Student: The target is maltose O-acetyltransferase from Brachyspira: MNIKEFLKDYSSGKSIDMFSEEFINIANKMQETEKLLWQYNNTFQSYKNNKDILNKIFEANIDESVIIMPNFHVDIGNIEFGKNIFINKNCTIMDIGGVIIEDNVQIAHNVSIITPNHDFNNRNILIPKRIVINKNVWIGTGAIILPGVTIGENSIVAAGAVVNKDVESNTIVGGNPAKVIKRL

The starting nanobody, numbered sequentially rather than by an antibody scheme, is: EVQLVESGGGLVQAGDSLRLSCTASGRTSDTPLSAWFRQAPGKEREFVSVIMWMFGATDYADSVRGRFSISADSAKNTVYLQMNSLKPEDTAVYYCAVNQDLVHVNVKNPKDWDHWGQGTQVTVSS

Predicted complex (target, then binder):
Amino acid sequence: MNIKEFLKDYSSGKSIDMFSEEFINIANKMQETEKLLWQYNNTFQSYKNNKDILNKIFEANIDESVIIMPNFHVDIGNIEFGKNIFINKNCTIMDIGGVIIEDNVQIAHNVSIITPNHDFNNRNILIPKRIVINKNVWIGTGAIILPGVTIGENSIVAAGAVVNKDVESNTIVGGNPAKVIKRL
Amino acid sequence: EVQLVESGGGLVQAGDSLRLSCTASGRTSDTPLSAWFRQAPGKEREFVSVIMWMFGATDYADSVRGRFSISADSAKNTVYLQMNSLKPEDTAVYYCAVNQDLVHVNVKNPKDWDHWGQGTQVTVSS
């Protein structure tokens, strides 16, 4: 089973039982991904020297202009990349719900991008929702992007923001929960 | 070659508690799934509880939910089943099971489990 194709049906909040056969296969993929991440994160200048490992993690031919600084975390590599993307150190992307990162996105240090949540009444039920980061977005240090959020093009997420709702194009948002600070 | 040894069974009265243990020997420190099943006389082996070590996630058969608790101690290679508020209907031989590989496992189907203990008898009198 292609895990990314399976998860397309779950990108908008359909439930996954963590003890289902399908999720047990996803858990196996998480273990495989963890081994590849360890290799990437423990090689000097991996962003130059170890790009083949990124292609294995993401199961795709990642554009040469994509730079991801160690150390980083993804769950299964369910991310679609555009071009000219820079992701700085210590970012965590919990990507079961899928993440789309368009062209010219810059992501600063210690950003968390979180697609999964759990059912309030049953923590064995996973509820993933896709996150979309549109063209020319800049995400500041320590920001948290919550499940199901779309960040409109050219927008800026200020450092430390907690984004729980879609961000309009051409805006700066900040705070917890994030609110519009300025229109560009 | 994993070997599983259950212990902690016995004869108790309704309302009592027991704790079952299942100790694994061999190279089982990275076993991703462990479970308890039980078999009453004349019945098929049925699911009781499962733990997924990676996430600490647990699940239970409806008949035992709220009364039984599965846990694990990785340092001892041991899985426990704490059985509270025992009923005569809980009388069965209890088996632990483990899988060392995560591939297409239906956790509630006994046929999908690779390694089994020899079983420990639990008898609950009225």

Tutor: Every structure and binding outcome here is a computed prediction, not a measurement.

Student: In the first round, how does binding shift, if at all, with M54R, A57I and H104N?

Tutor: It isn't predicted to shift appreciably. Binder residue 54 trades contact with target Gln31 for a salt bridge to target Glu34. Ile57 reaches target Met18 as well as Phe19. His104 only grazes target Glu21 and Asn25, whereas Asn104 hydrogen-bonds to that asparagine. These new contacts bring no net advantage, so the starting design remains the running best.

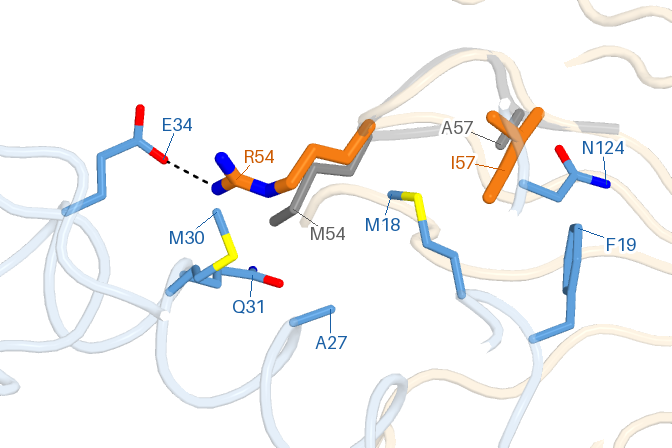
Mutations A57I and M54R near target Met18, Phe19, Gln31 and Glu34, with old side chains gray, new ones orange and target residues blue. Here and below, any dashes link polar atoms that lie close in one sampled model; the text goes by what most predictions agree on, which may be fewer bonds.

Student: Are F55Y and D59Y likely to harm binding?

Tutor: Yes, they are predicted to be very harmful. The binder's Phe55 lies against target Met18, Phe23 and Met30, and its Asp59 against target Phe19, but the variant has no reliable placement. A hydroxyl may be unwelcome in that greasy patch, or a ring too bulky at 59.

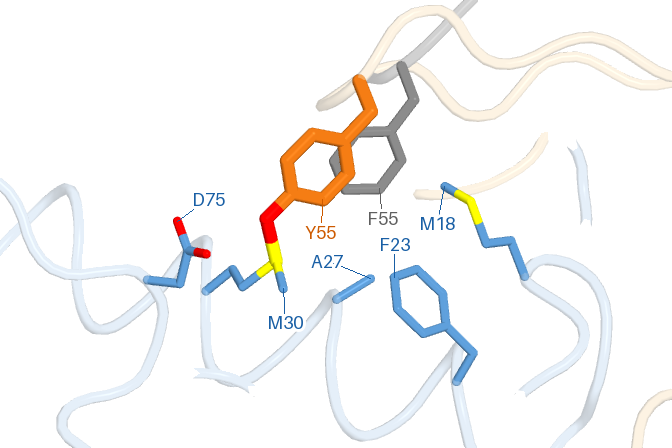
Mutation F55Y among target Met18, Phe23, Ala27 and Met30.

Student: Gain, loss or no change from M54R alone?

Tutor: Essentially no predicted change, so it isn't kept. Contact with target Gln31 again gives way to the Glu34 salt bridge, and binder Leu102 adds a backbone hydrogen bond to target Asn28. The cost of stripping water from the charges may cancel their attraction.

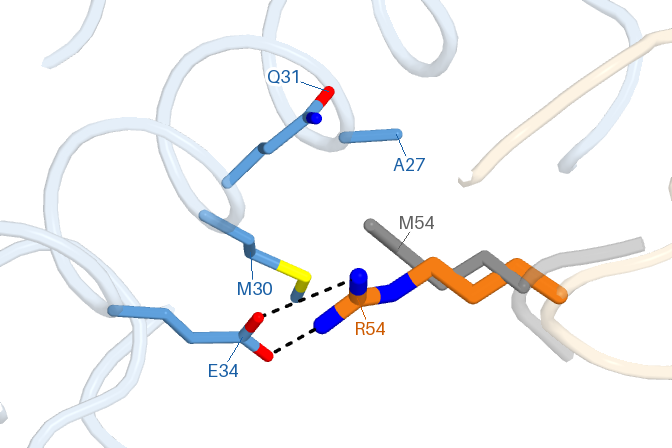
Mutation M54R beside target Ala27, Met30, Gln31 and Glu34.

Student: Can you tell me how binding shifts with V50Y, D59H and N106D?

Tutor: It shifts sharply downward in the prediction. Binder Val50 and Asp59 both touch target Phe19, while binder Asn106 brushes target Glu21. The variant's position is uncertain, but larger rings might crowd Phe19, and aspartate might repel Glu21.

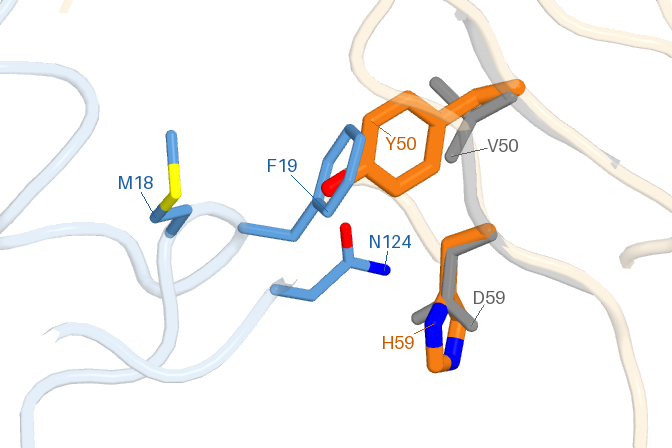
Mutations V50Y and D59H, laid onto the earlier design's pose, near target Met18, Phe19 and Asn124.

Student: Are A57T and N106W likely to hurt?

Tutor: Yes, a large loss is predicted. Binder Ala57 rests against target Phe19 and binder Asn106 skims target Glu21, but no dependable arrangement emerges once they change. Threonine brings a polar group to a hydrophobic spot and tryptophan adds considerable bulk; either could be responsible.

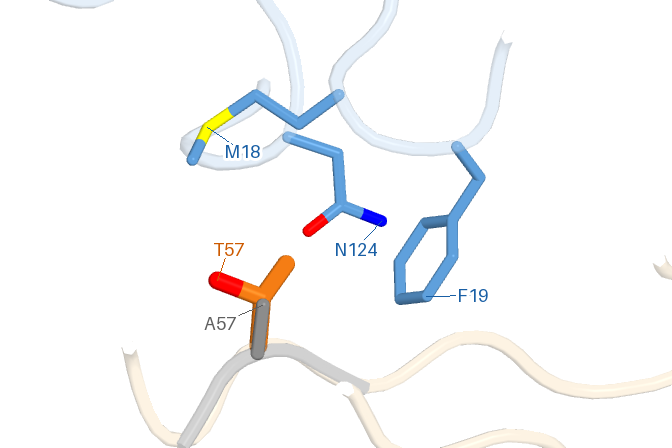
Mutation A57T near target Met18, Phe19 and Asn124.

Student: Gain, loss or no change from D101K with H104N?

Tutor: A predicted gain, and both enter the running best. Binder Asn104 replaces histidine's glancing contacts with backbone and side-chain hydrogen bonding to target Asn25, a natural partner for another amide. Binder residue 101 reverses charge without steady target contact before or after. The same bonds appear in the first round without a net gain, so H104N can't take sole credit.

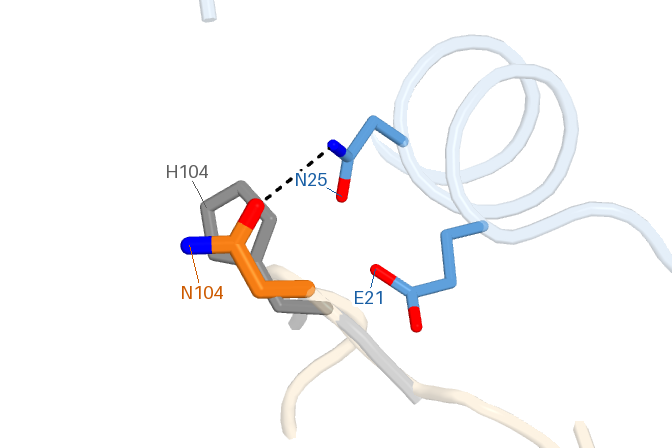
Mutation H104N beside target Glu21 and Asn25.

Student: How does binding shift, if at all, with D30Y and A57W?

Tutor: It is computed to fall steeply. In the running best, Asp30 hydrogen-bonds to target Gln31 and Ala57 meets target Phe19. The variant can't be placed with confidence. Losing that bond could matter, as could forcing tryptophan into an alanine's space.

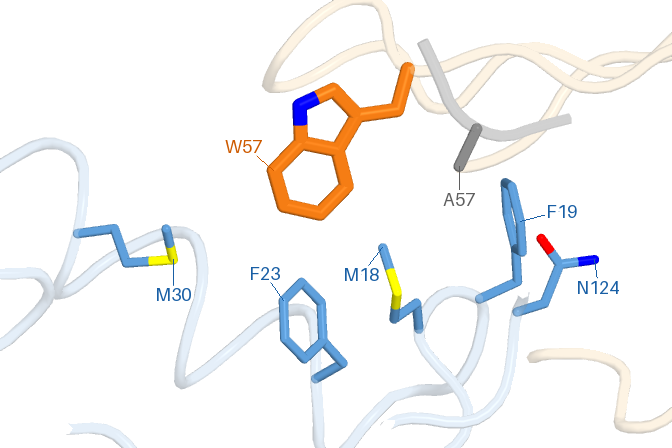
Mutation A57W among target Met18, Phe19, Phe23 and Met30.

Student: Are S29L and K111R likely to be harmful?

Tutor: No, they are predicted to be about neutral, and neither is kept. Neither binder position engages the target consistently, with the old side chain or the new, which probably explains the indifference.

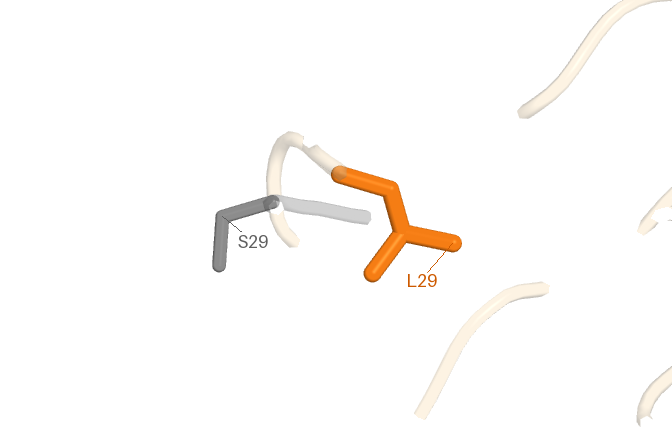
Mutation S29L, with no target residue close enough to draw.

Student: Gain, loss or no change from T58S and V103I?

Tutor: A computed gain, so both join the running best. Binder residue 58 keeps its backbone hydrogen bond to target Asn124 despite losing a methyl group. Binder Val103 lightly touches target Asn25, and the longer isoleucine also brushes target Asn28. Such small differences don't really explain the improvement.

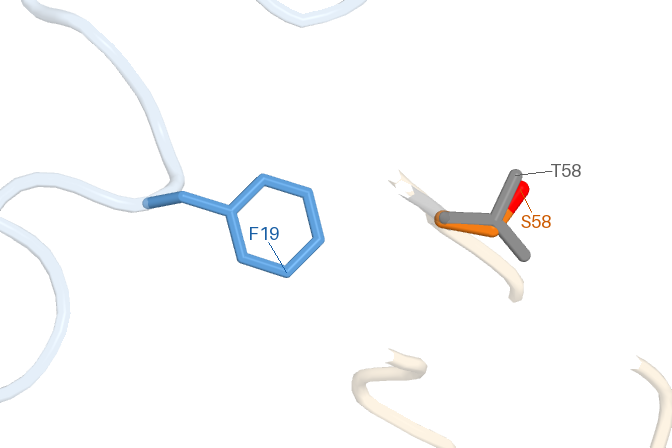
Mutation T58S near target Phe19.

Student: Which way, if any, does binding move with T31S and N104S?

Tutor: Far downward, by prediction. Binder residue 104 loses its hydrogen bonds to target Asn25, and the serine merely grazes target Glu21 and Ile24. Binder residue 31 has no lasting contact either way, and a new contact between binder Met52 and target Phe23 doesn't compensate. Serine may be too short to replace the amide, though this round doesn't isolate it.

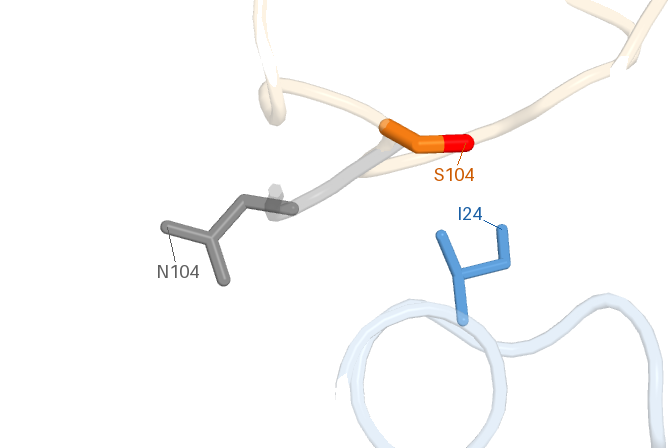
Mutation N104S near target Ile24, with the old binder laid onto the new pose.

Student: Is M54R likely to harm the present running best?

Tutor: No, it is expected to be roughly neutral, and methionine stays. Binder Met54 now touches target Met30 and Gln31, which arginine exchanges for the salt bridge to target Glu34. Even in this changed background, it looks like an even trade.

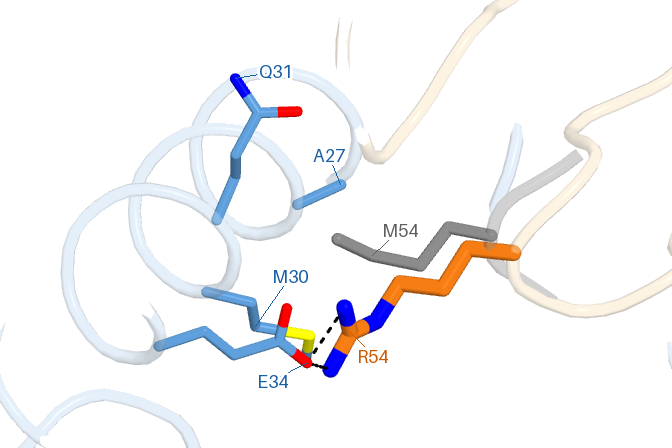
Mutation M54R with target Ala27, Met30, Gln31 and Glu34.

Student: Gain, loss or no change from M52I, I103H and N104R?

Tutor: A heavy predicted loss. Beforehand, binder Met52 contacts target Phe19, Ile103 skims target Asn25 and Asn28, and Asn104 bonds to target Asn25. Afterward there is no trustworthy pose. Arginine may disrupt that bonding, or isoleucine's branching near the backbone may fit poorly at 52, but the effects can't be separated.

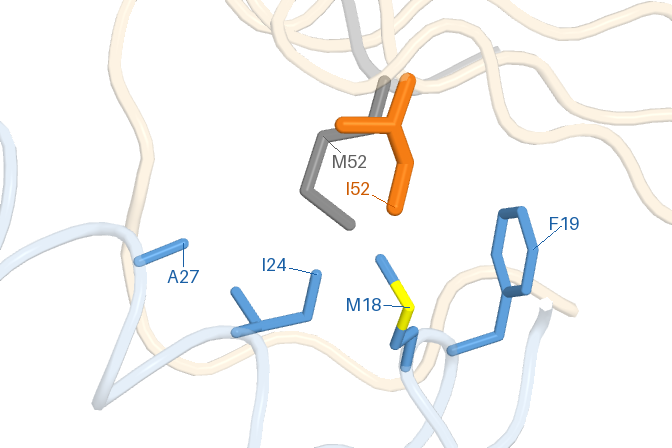
Mutation M52I among target Met18, Phe19, Ile24 and Ala27.

Student: Could you tell me how binding shifts with N106K?

Tutor: It is predicted to shift upward, giving a new running best. Binder Asn106 has no steady contact at this stage, while lysine lies against target Glu21. This mutation comes alone, so it earns the credit. Its reach and positive charge plausibly suit the acidic neighbor, although the modeled contact is packing rather than a salt bridge.

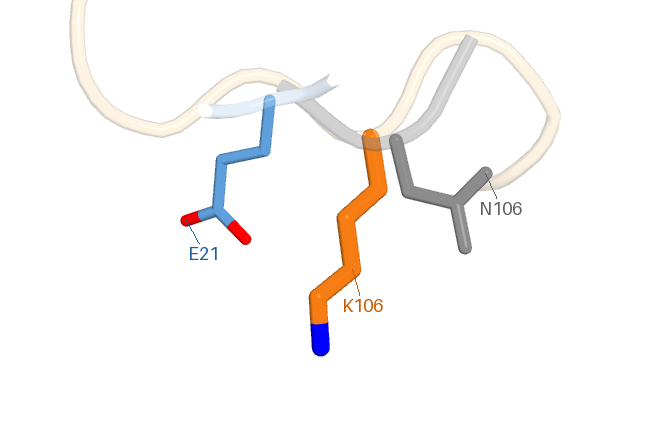
Mutation N106K beside target Glu21.

Student: Are T28S, M52F and A57I likely to damage binding?

Tutor: No, they are predicted to help, and all three carry forward. Where binder Met52 meets only target Phe19, phenylalanine also reaches target Phe23, Ile24 and Ala27. Binder Ile57 adds target Met18 to alanine's Phe19 contact. Binder residue 28 still has no steady partner, while Lys101 gains a backbone hydrogen bond to target Asn28. Fuller coverage of the hydrophobic patch is a reasonable explanation, though no mutation is isolated.

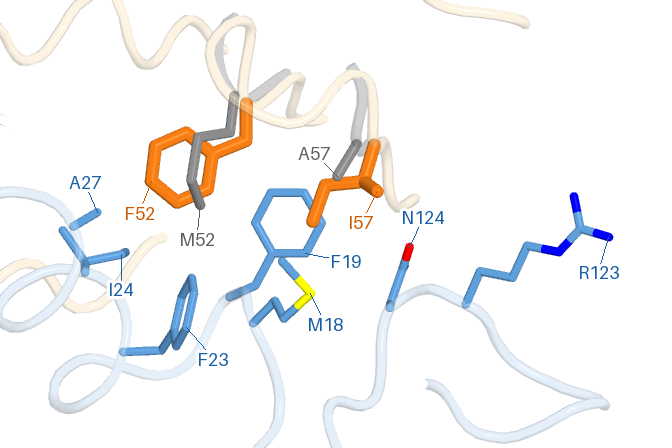
Mutations M52F and A57I among target Met18, Phe19, Phe23, Ile24 and Ala27.

Student: Gain, loss or no change from V50Y and F52I?

Tutor: A large computed loss. Binder Val50 touches target Phe19, and Phe52 spreads across the hydrophobic patch, but the variant finds no convincing placement. Tyrosine may overfill one site while isoleucine underfills the other. Tyr50 and Ile52 each appear in an earlier loss too, likewise alongside other mutations.

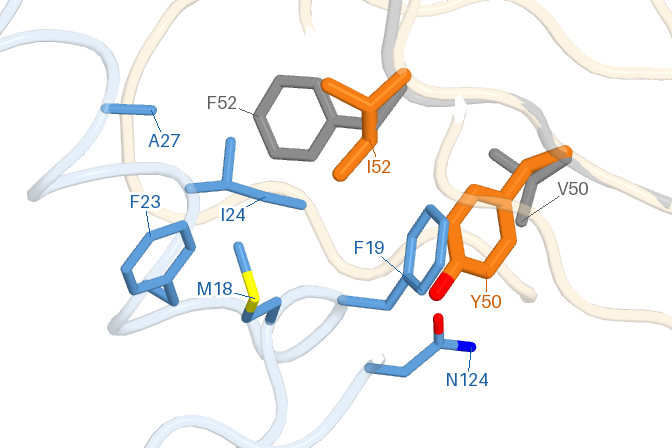
Mutations F52I and V50Y, laid onto the earlier design's pose, near target Phe19, Phe23, Ile24 and Ala27.

Student: How does binding shift, if at all, with F52I and L102Y?

Tutor: It drops a long way in the prediction. Besides removing the binder's Phe52 ring, this replaces Leu102, which nestles against target Ile24, Ala27 and Asn28. The pose is too uncertain to assign new contacts. Tyrosine may be too large there, but F52I alone could account for the drop.

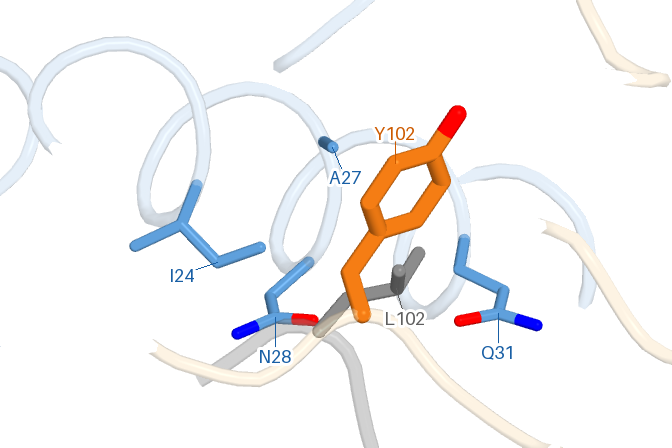
Mutation L102Y near target Ile24, Ala27, Asn28 and Gln31.

Student: Is L102V likely to be harmful?

Tutor: Yes, severely so by prediction. Valine makes a backbone hydrogen bond to target Asn28 but gives up leucine's packing against target Ile24, Ala27 and Asn28. Binder Lys101 also loses its bond to that asparagine. With only one mutation involved, this suggests that being hydrophobic isn't enough: the side chain needs leucine's reach and shape.

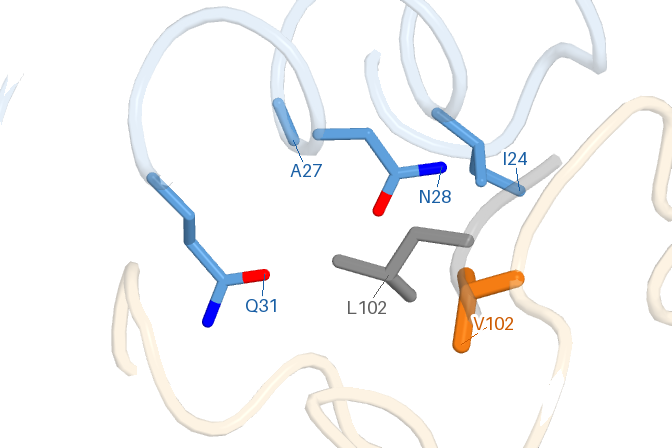
Mutation L102V near target Ile24, Ala27, Asn28 and Gln31.

Student: Which design is best overall?

Tutor: The one carrying T28S, M52F, A57I, T58S, D101K, V103I, H104N and N106K. It has a confidently modeled interface and is predicted to bind far better than the start: EVQLVESGGGLVQAGDSLRLSCTASGRSSDTPLSAWFRQAPGKEREFVSVIFWMFGISDYADSVRGRFSISADSAKNTVYLQMNSLKPEDTAVYYCAVNQKLINVKVKNPKDWDHWGQGTQVTVSS

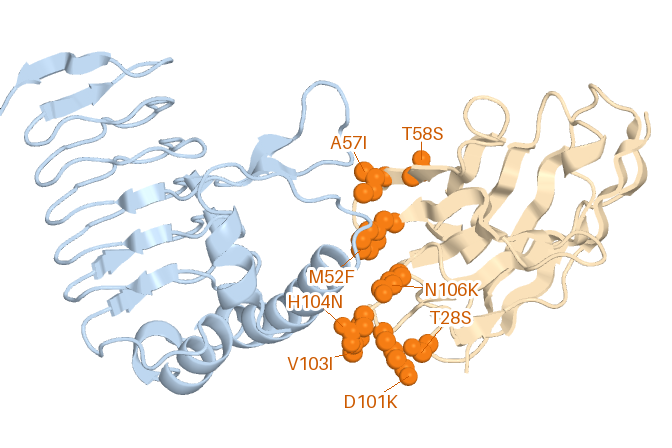
The final complex, with the target pale blue, the binder pale orange and side chains that differ from the start as orange spheres.

Student: So what does this target want from a binder?

Tutor: The predictions favor hydrophobic coverage of the target's loop residues Met18 and Phe19 and helical residues Phe23, Ile24, Ala27 and Met30. The binder's CDR2 supplies aromatic rings at 52 and 55, with isoleucine at 57, compact Val50 and Asp59 against target Phe19, and a backbone hydrogen bond from 58 to target Asn124. Methionine and arginine do about equally well at 54.

In CDR3, they favor leucine at 102 against the helix, asparagine at 104 bonding to target Asn25, and lysine at 106 beside target Glu21. Binder Val105 and Val107 cover target Ile24 and Phe19, while Lys101 makes a backbone hydrogen bond to target Asn28.

They most clearly disfavor shortening binder Leu102 to valine. Other choices to be wary of, seen only in combinations, are tyrosine at 50, 55 or 102, isoleucine at 52, threonine or tryptophan at 57, rings at 30 or 59, serine or arginine at 104, and aspartate or tryptophan at 106.